Client: How does a small protein grip a surface where greasy side chains lie among polar groups and exposed backbone? My target is KdsC, the bacterial 3-deoxy-D-manno-octulosonate 8-phosphate phosphatase, and my binder has 64 residues.

Target: MISKTSIKLFITDVDGTLTDGGMYYTKDGEYMKKFNTRDAFGLRLLQDAGIHVAIITGEDSDIVRARAAKMGISKVFLGVSNKLPLVETLCSELNIGLNNVAYIGDDLNDLQVIQNVGLSFAVADAEPQIQSNAGITTLKNGGHGAVREAVNYVLNLKDS

Starting binder: MDLAELFRRINPGGFRRMLIFLFANGYTAEEILKEAEKQTGRTFTKEELKRFKRYLREEDRERQ

Predicted starting complex, target first:
């Protein structure tokens, strides 16, 4: 008997999740972020598997726009102060439930989403409150493959 | 994914949600409880299994 089993939307935070949380500034503002190539390939694997991918961040950053475009991710939400209502809107638009959502994050602004989605991850160096409330804490730190690790959980569920 | 590996990684604060998630993703209540027996060394009774099944089915239905 086959139940409804699959994650249909994967959402990642940026700073501290896709990056290590380091902020590289000049007097003119932030000038770069360091992303991890394994994460990008993982997000591409999700897309190839028919899973929607979104990025939600509190920061309004052209660097993030450029990175998302490179990865073929069109669902990019910047400057978001309250993430859970946005996730609920995405679910409504996709005609899915929160139980079909996977979310990975690192800090307190991720907490409400982490507490309400079907599958949640804290990166290894996430804030303790995020770790204790997520379903799984990754072995890898933010910016060092944590997102790829979460992708592997999503893609390999019940196939071992 | 190997269920034993997944179980070792589940955070205590998210445990209930992870069990419901596993059930919703095709793992049976029996598979889930058997792994819990392995991890804890406890043996669960048939009555405990029946209650666990009912709980998971009710939670899955309410989340759908």

Consultant: It has to cover the nonpolar parts while giving partners to the polar groups it takes away from water. The structures and effects we discuss all come from computer prediction, with no binding measured. Each round mutates the parent sequence, meaning the best binder so far.

Client: The first round combines M1E, R17H, M18Y and Y27Q. What happens?

Consultant: In the parent, M1 contacts target Y153 and N156, R17 rests on target Q115, M18 on target L119, G135 and I136, and Y27 on target K158. Predicted affinity falls sharply. No reliable binding arrangement emerges, and any of the four mutations could be responsible.

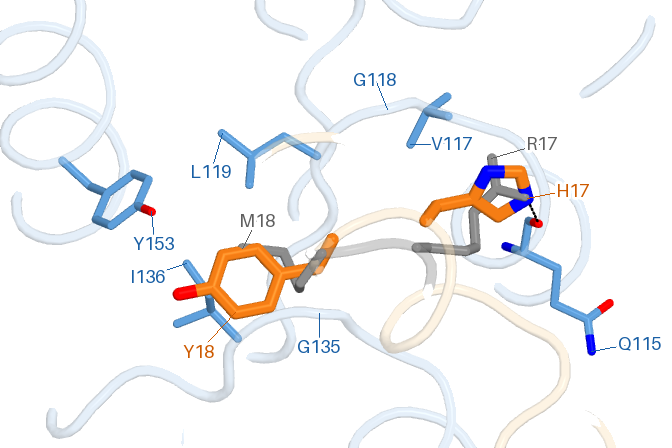
M18Y and R17H near target Q115, L119, G135 and I136, with old side chains gray, new ones orange and target residues blue. These views use one predicted model apiece and draw its polar contacts as dashes; the discussion ignores those that don't recur across predictions.

Client: What about N11F alone?

Consultant: N11 hydrogen-bonds to target T137 and the backbone of Q131, A134 and G135. Predicted affinity falls, and the binder's placement becomes uncertain. A phenyl ring cannot replace the amide's hydrogen bonds, which probably matters here.

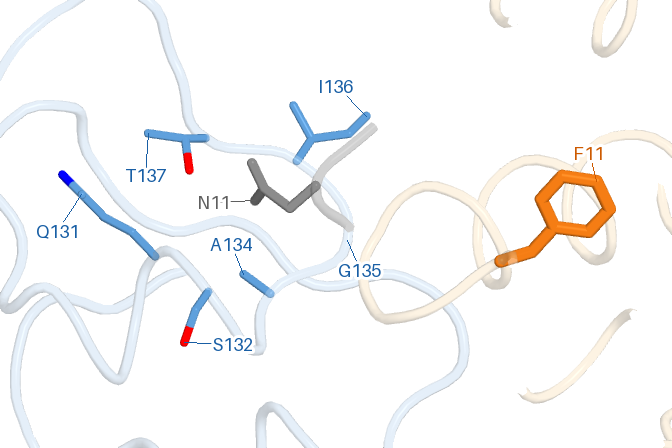
N11F overlaid on the parent's pose, near target Q131, A134, G135 and T137.

Client: And D2N, L3E, M18Q and E31K together?

Consultant: D2 and L3 have no lasting contacts, M18 covers target L119, G135 and I136, and E31 forms a salt bridge with target K158. There is a large fall in predicted affinity, with no dependable pose. Putting an amide on a nonpolar patch and a lysine opposite a lysine are both plausible causes.

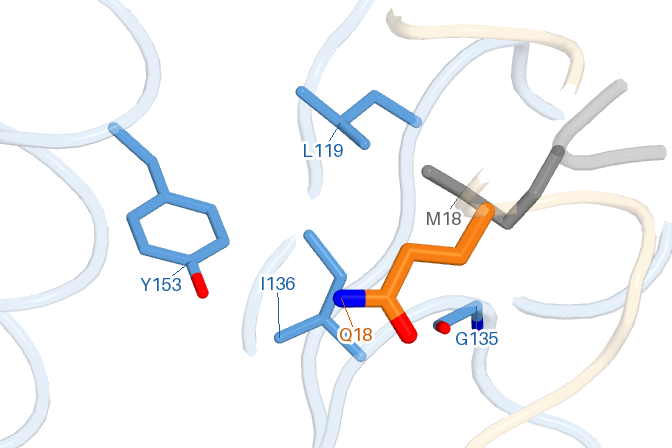
M18Q beside target L119, G135 and I136.

Client: What does G14V do?

Consultant: G14 only grazes the target stretch from S132 to G135. With valine, predicted affinity falls steeply and the model cannot settle on a pose. Glycine may let the binder's helix approach that backbone more closely than a side chain would allow.

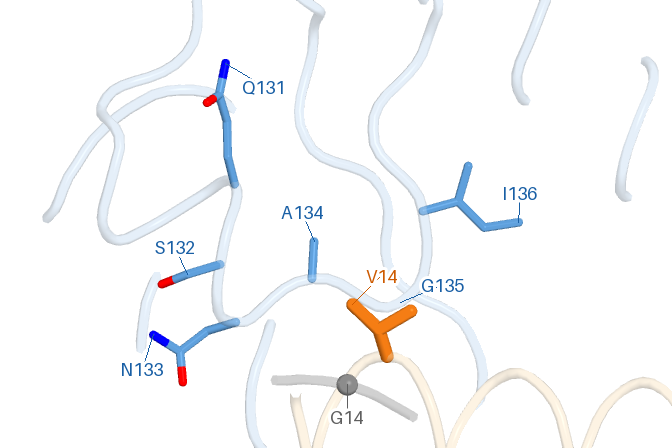
G14V overlaid on the parent's pose, beside target S132 to G135.

Client: How does L6M fare?

Consultant: L6 leans on target Y153. Predicted affinity holds about level. Methionine also reaches target N156 and L157, but binder M1 and R9 each lose a hydrogen bond, so gains and losses may cancel. The parent is still the starting sequence.

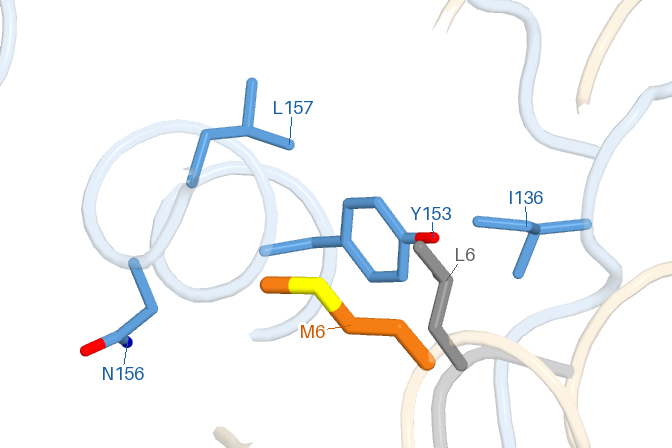
L6M with target Y153, N156 and L157.

Client: Next is R9L.

Consultant: R9 lies against target I136 and L139, forms a salt bridge with E149, and hydrogen-bonds to Y153 and the T137 backbone. Predicted affinity falls, leaving no trustworthy pose. Leucine offers nonpolar surface but none of the polar bonds, which this arrangement seems to need.

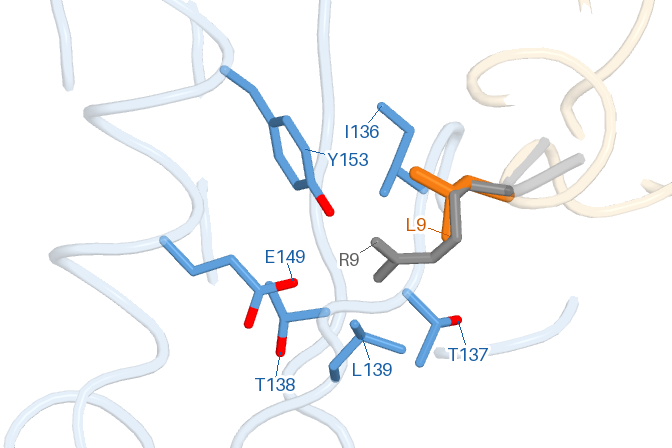
R9L near target I136, T137, E149 and Y153.

Client: Suppose R9Y, N11G, G14M and R63V come together.

Consultant: R9 and N11 make the polar bonds just described, G14 skims target S132 to G135, and R63 brushes target N99, V117 and G118. Down goes predicted affinity, by a wide margin, and no clear pose remains. Lost hydrogen bonds and crowding at binder position 14 could both contribute.

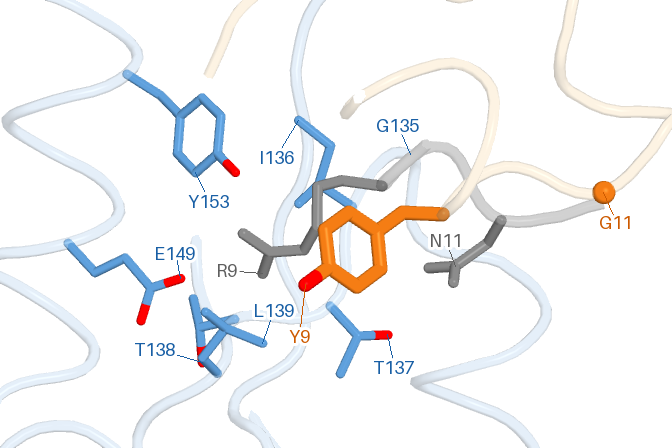
R9Y and N11G overlaid on the parent's pose, near target G135, T137, E149 and Y153.

Client: What of R17W?

Consultant: R17 rests against target Q115. Predicted affinity falls a long way, and the binder finds no convincing position. A rigid indole may suit this polar spot poorly compared with a long, flexible, charged side chain.

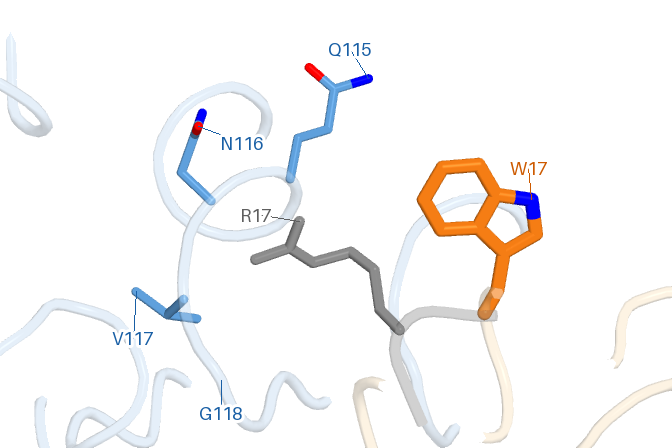
R17W overlaid on the parent's pose, near target Q115 to G118.

Client: And R9Y by itself?

Consultant: It replaces the arginine that links target T137, E149 and Y153. Predicted affinity falls, again without a secure pose. Tyrosine can hydrogen-bond, but like leucine it has no charge, so the salt bridge may be what both lack.

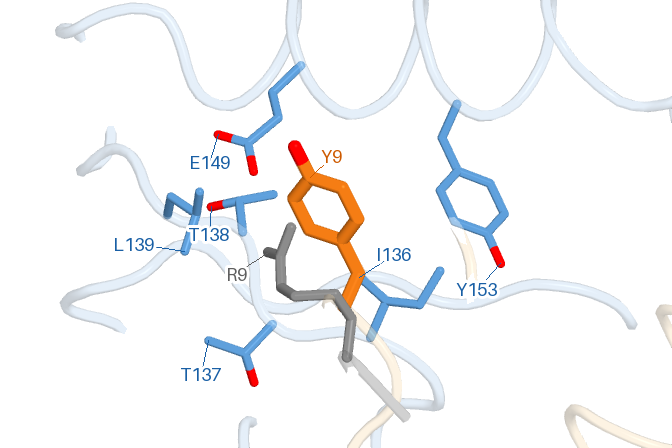
R9Y beside target T137, E149 and Y153.

Client: How about R17N?

Consultant: This again changes the residue lying on target Q115. The result is a fall in predicted affinity and an uncertain pose. Polarity alone appears insufficient: asparagine, histidine and tryptophan all lack arginine's flexible reach and reliable positive charge.

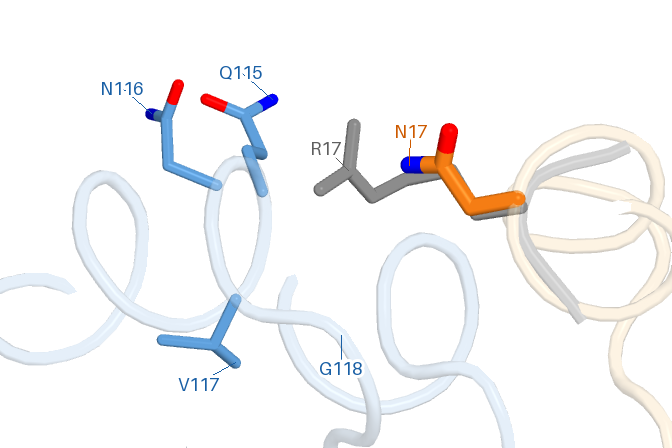
R17N near target Q115 and N116.

Client: Now take L6Q, I10K, A24D and N25A.

Consultant: L6 sits on target Y153, and I10 just reaches target G135. The A24 backbone hydrogen-bonds to target S3, while N25 contacts target T5 and L157 and bonds to the S6 backbone. Predicted affinity rises greatly, and this becomes the parent sequence.

The binder shifts. Q6 and K10 make no persistent contacts, A25 only brushes the target, and D24 pairs backbone to backbone with target T5. Binder G14 gains a backbone bond to target N133, and F21 gains contact with target T5 and S6, while M1 loses its grip on target Y153 and its bond to N156. The new seating probably explains the gain, but no single mutation can be credited.

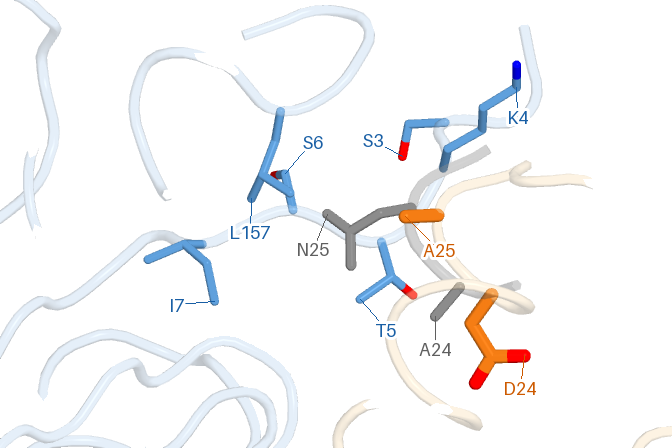
N25A and A24D beside target S3, T5, S6 and L157.

Client: What follows from G13R on that parent?

Consultant: G13 now lies at the fringe of target Q115 and N133. The mutation brings a large rise in predicted affinity and is carried forward. Arginine lies against target Q115, while binder P12 gains contact with target N133 and F15 bonds to its backbone. The long side chain may steady this end of the helix against the target.

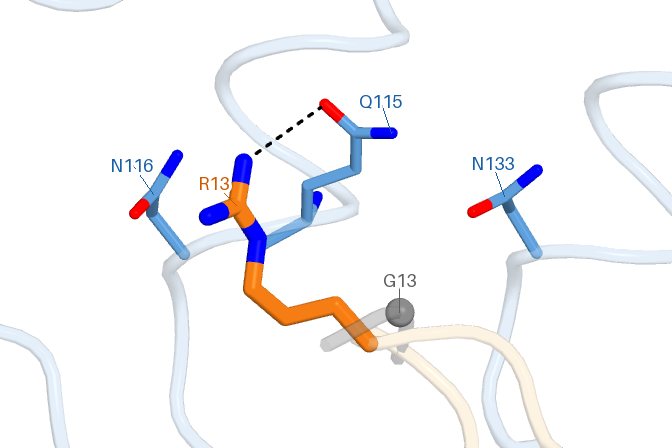
G13R with target Q115, N116 and N133.

Client: What does L3F do?

Consultant: L3 has no regular partner on the target. Predicted affinity falls heavily. Phenylalanine has no partner either, and binder R13 even gains a hydrogen bond to target N116, so the contacts do not explain the result.

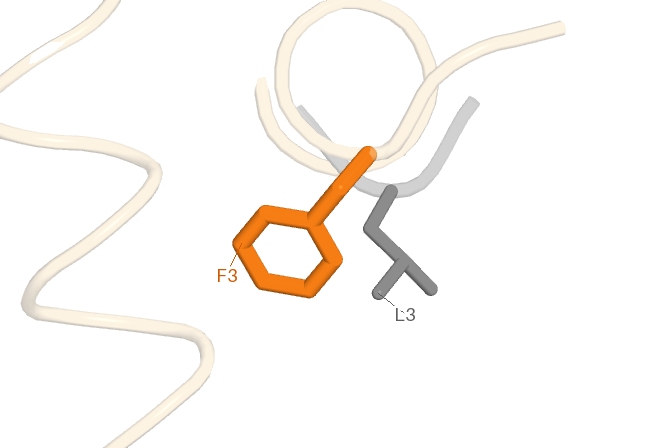
L3F, with no target residue near enough to be drawn.

Client: And L3F with P12A, Y27L and E35D?

Consultant: L3 stays clear of the target, P12 touches target S132 and N133, and E35 rests on target Y153. Y27 lies on target L157 and K158, bonding to the latter's backbone. Predicted affinity falls far, and no credible pose is found. L3F is costly alone, so this says little about the other three.

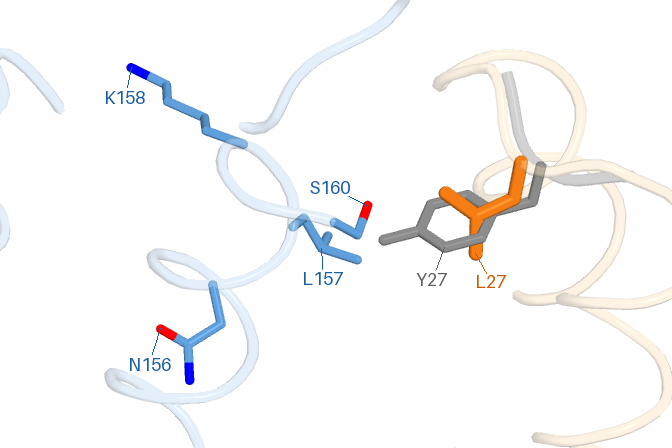
Y27L near target N156, L157 and K158.

Client: Consider M18L, A25Q, G41D and D60E.

Consultant: M18 covers target L119 and G135, A25 grazes target K4, T5 and K158, and G41 and D60 have no steady contacts. The fall in predicted affinity is large. The binder moves, with L18 on target G135 and I136 and Q25 bonding to the target T5 backbone. Binder P12 and G14 lose interactions with target N133, and R13 leaves target Q115, which probably outweighs the new bond.

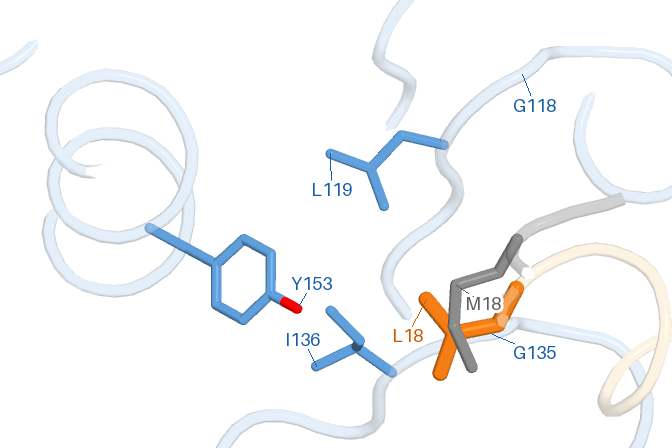
M18L among target L119, G135 and I136.

Client: What does M18L do alone?

Consultant: Only the methionine over target L119 and G135 changes. Predicted affinity again falls sharply. Leucine trades target L119 for I136, and although binder R17 gains a bond to the target V117 backbone, P12 and F15 lose their interactions with target N133 and F21 leaves target S6. Methionine's slim, flexible chain seems to fit where a branched one does not, and might also explain the rounds with tyrosine and glutamine.

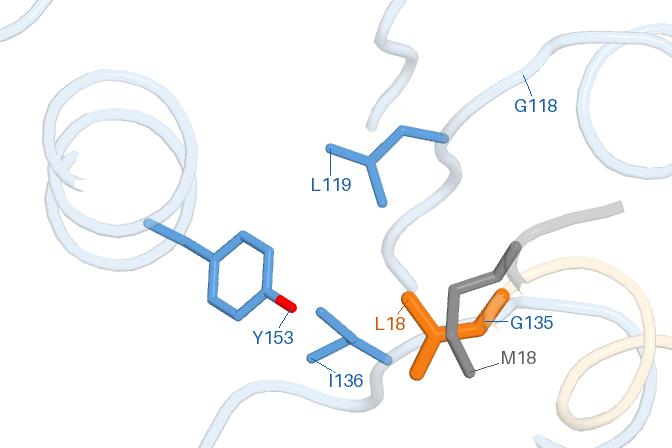
M18L as a single mutation, with target G118, L119, G135 and I136.

Client: What about F15L, D24L, A25L and Q39S?

Consultant: F15 and D24 make backbone bonds to target N133 and T5 respectively, and A25 skims target K4, T5 and K158. Q39 lies on target I136 and bonds to the T137 backbone. Predicted affinity falls greatly, with no well-defined pose. Serine may be too short to replace Q39, but the leucines could equally disturb the fit.

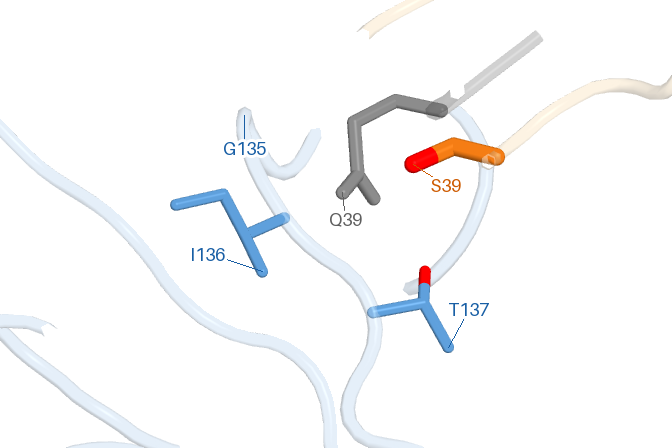
Q39S overlaid on the parent's pose, near target G135, I136 and T137.

Client: Which design comes out best overall?

Consultant: The one carrying L6Q, I10K, G13R, A24D and N25A. Its predicted affinity is far above the starting binder's, and its interface is modelled with confidence.

Final binder: MDLAEQFRRKNPRGFRRMLIFLFDAGYTAEEILKEAEKQTGRTFTKEELKRFKRYLREEDRERQ

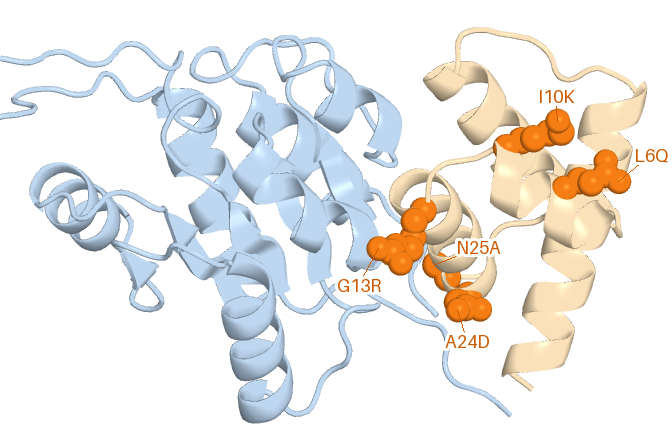
The whole final complex, with the target pale blue, the binder pale orange and side chains that differ from the start as orange spheres.

Client: So what does this target want from a binder?

Consultant: The predictions favor a helix with a nonpolar middle and backbone hydrogen bonds at both ends. Binder M18 covers target L119 and G135, and F21 spreads across target T5, S6, I7, G118, L119 and L157. At one end, binder G14 and F15 bond to target N133, with P12 alongside; at the other, D24 bonds to target T5. Long arginines at binder positions 13 and 17 suit the polar edge at target Q115 and N116.

Beyond that helix, binder Y27 and the acidic E31 hold target K158, E35 meets target Y153, and Q39 reaches the target T137 backbone, though none is tested singly. Binder R9 and N11 matter in the starting pose but are not among the final design's main contacts.

The predictions argue against bulk at binder position 14, even a conservative leucine at 18, and tryptophan or asparagine at 17. They also disfavor phenylalanine at binder position 3, a reminder that a residue away from the interface can still lower predicted affinity.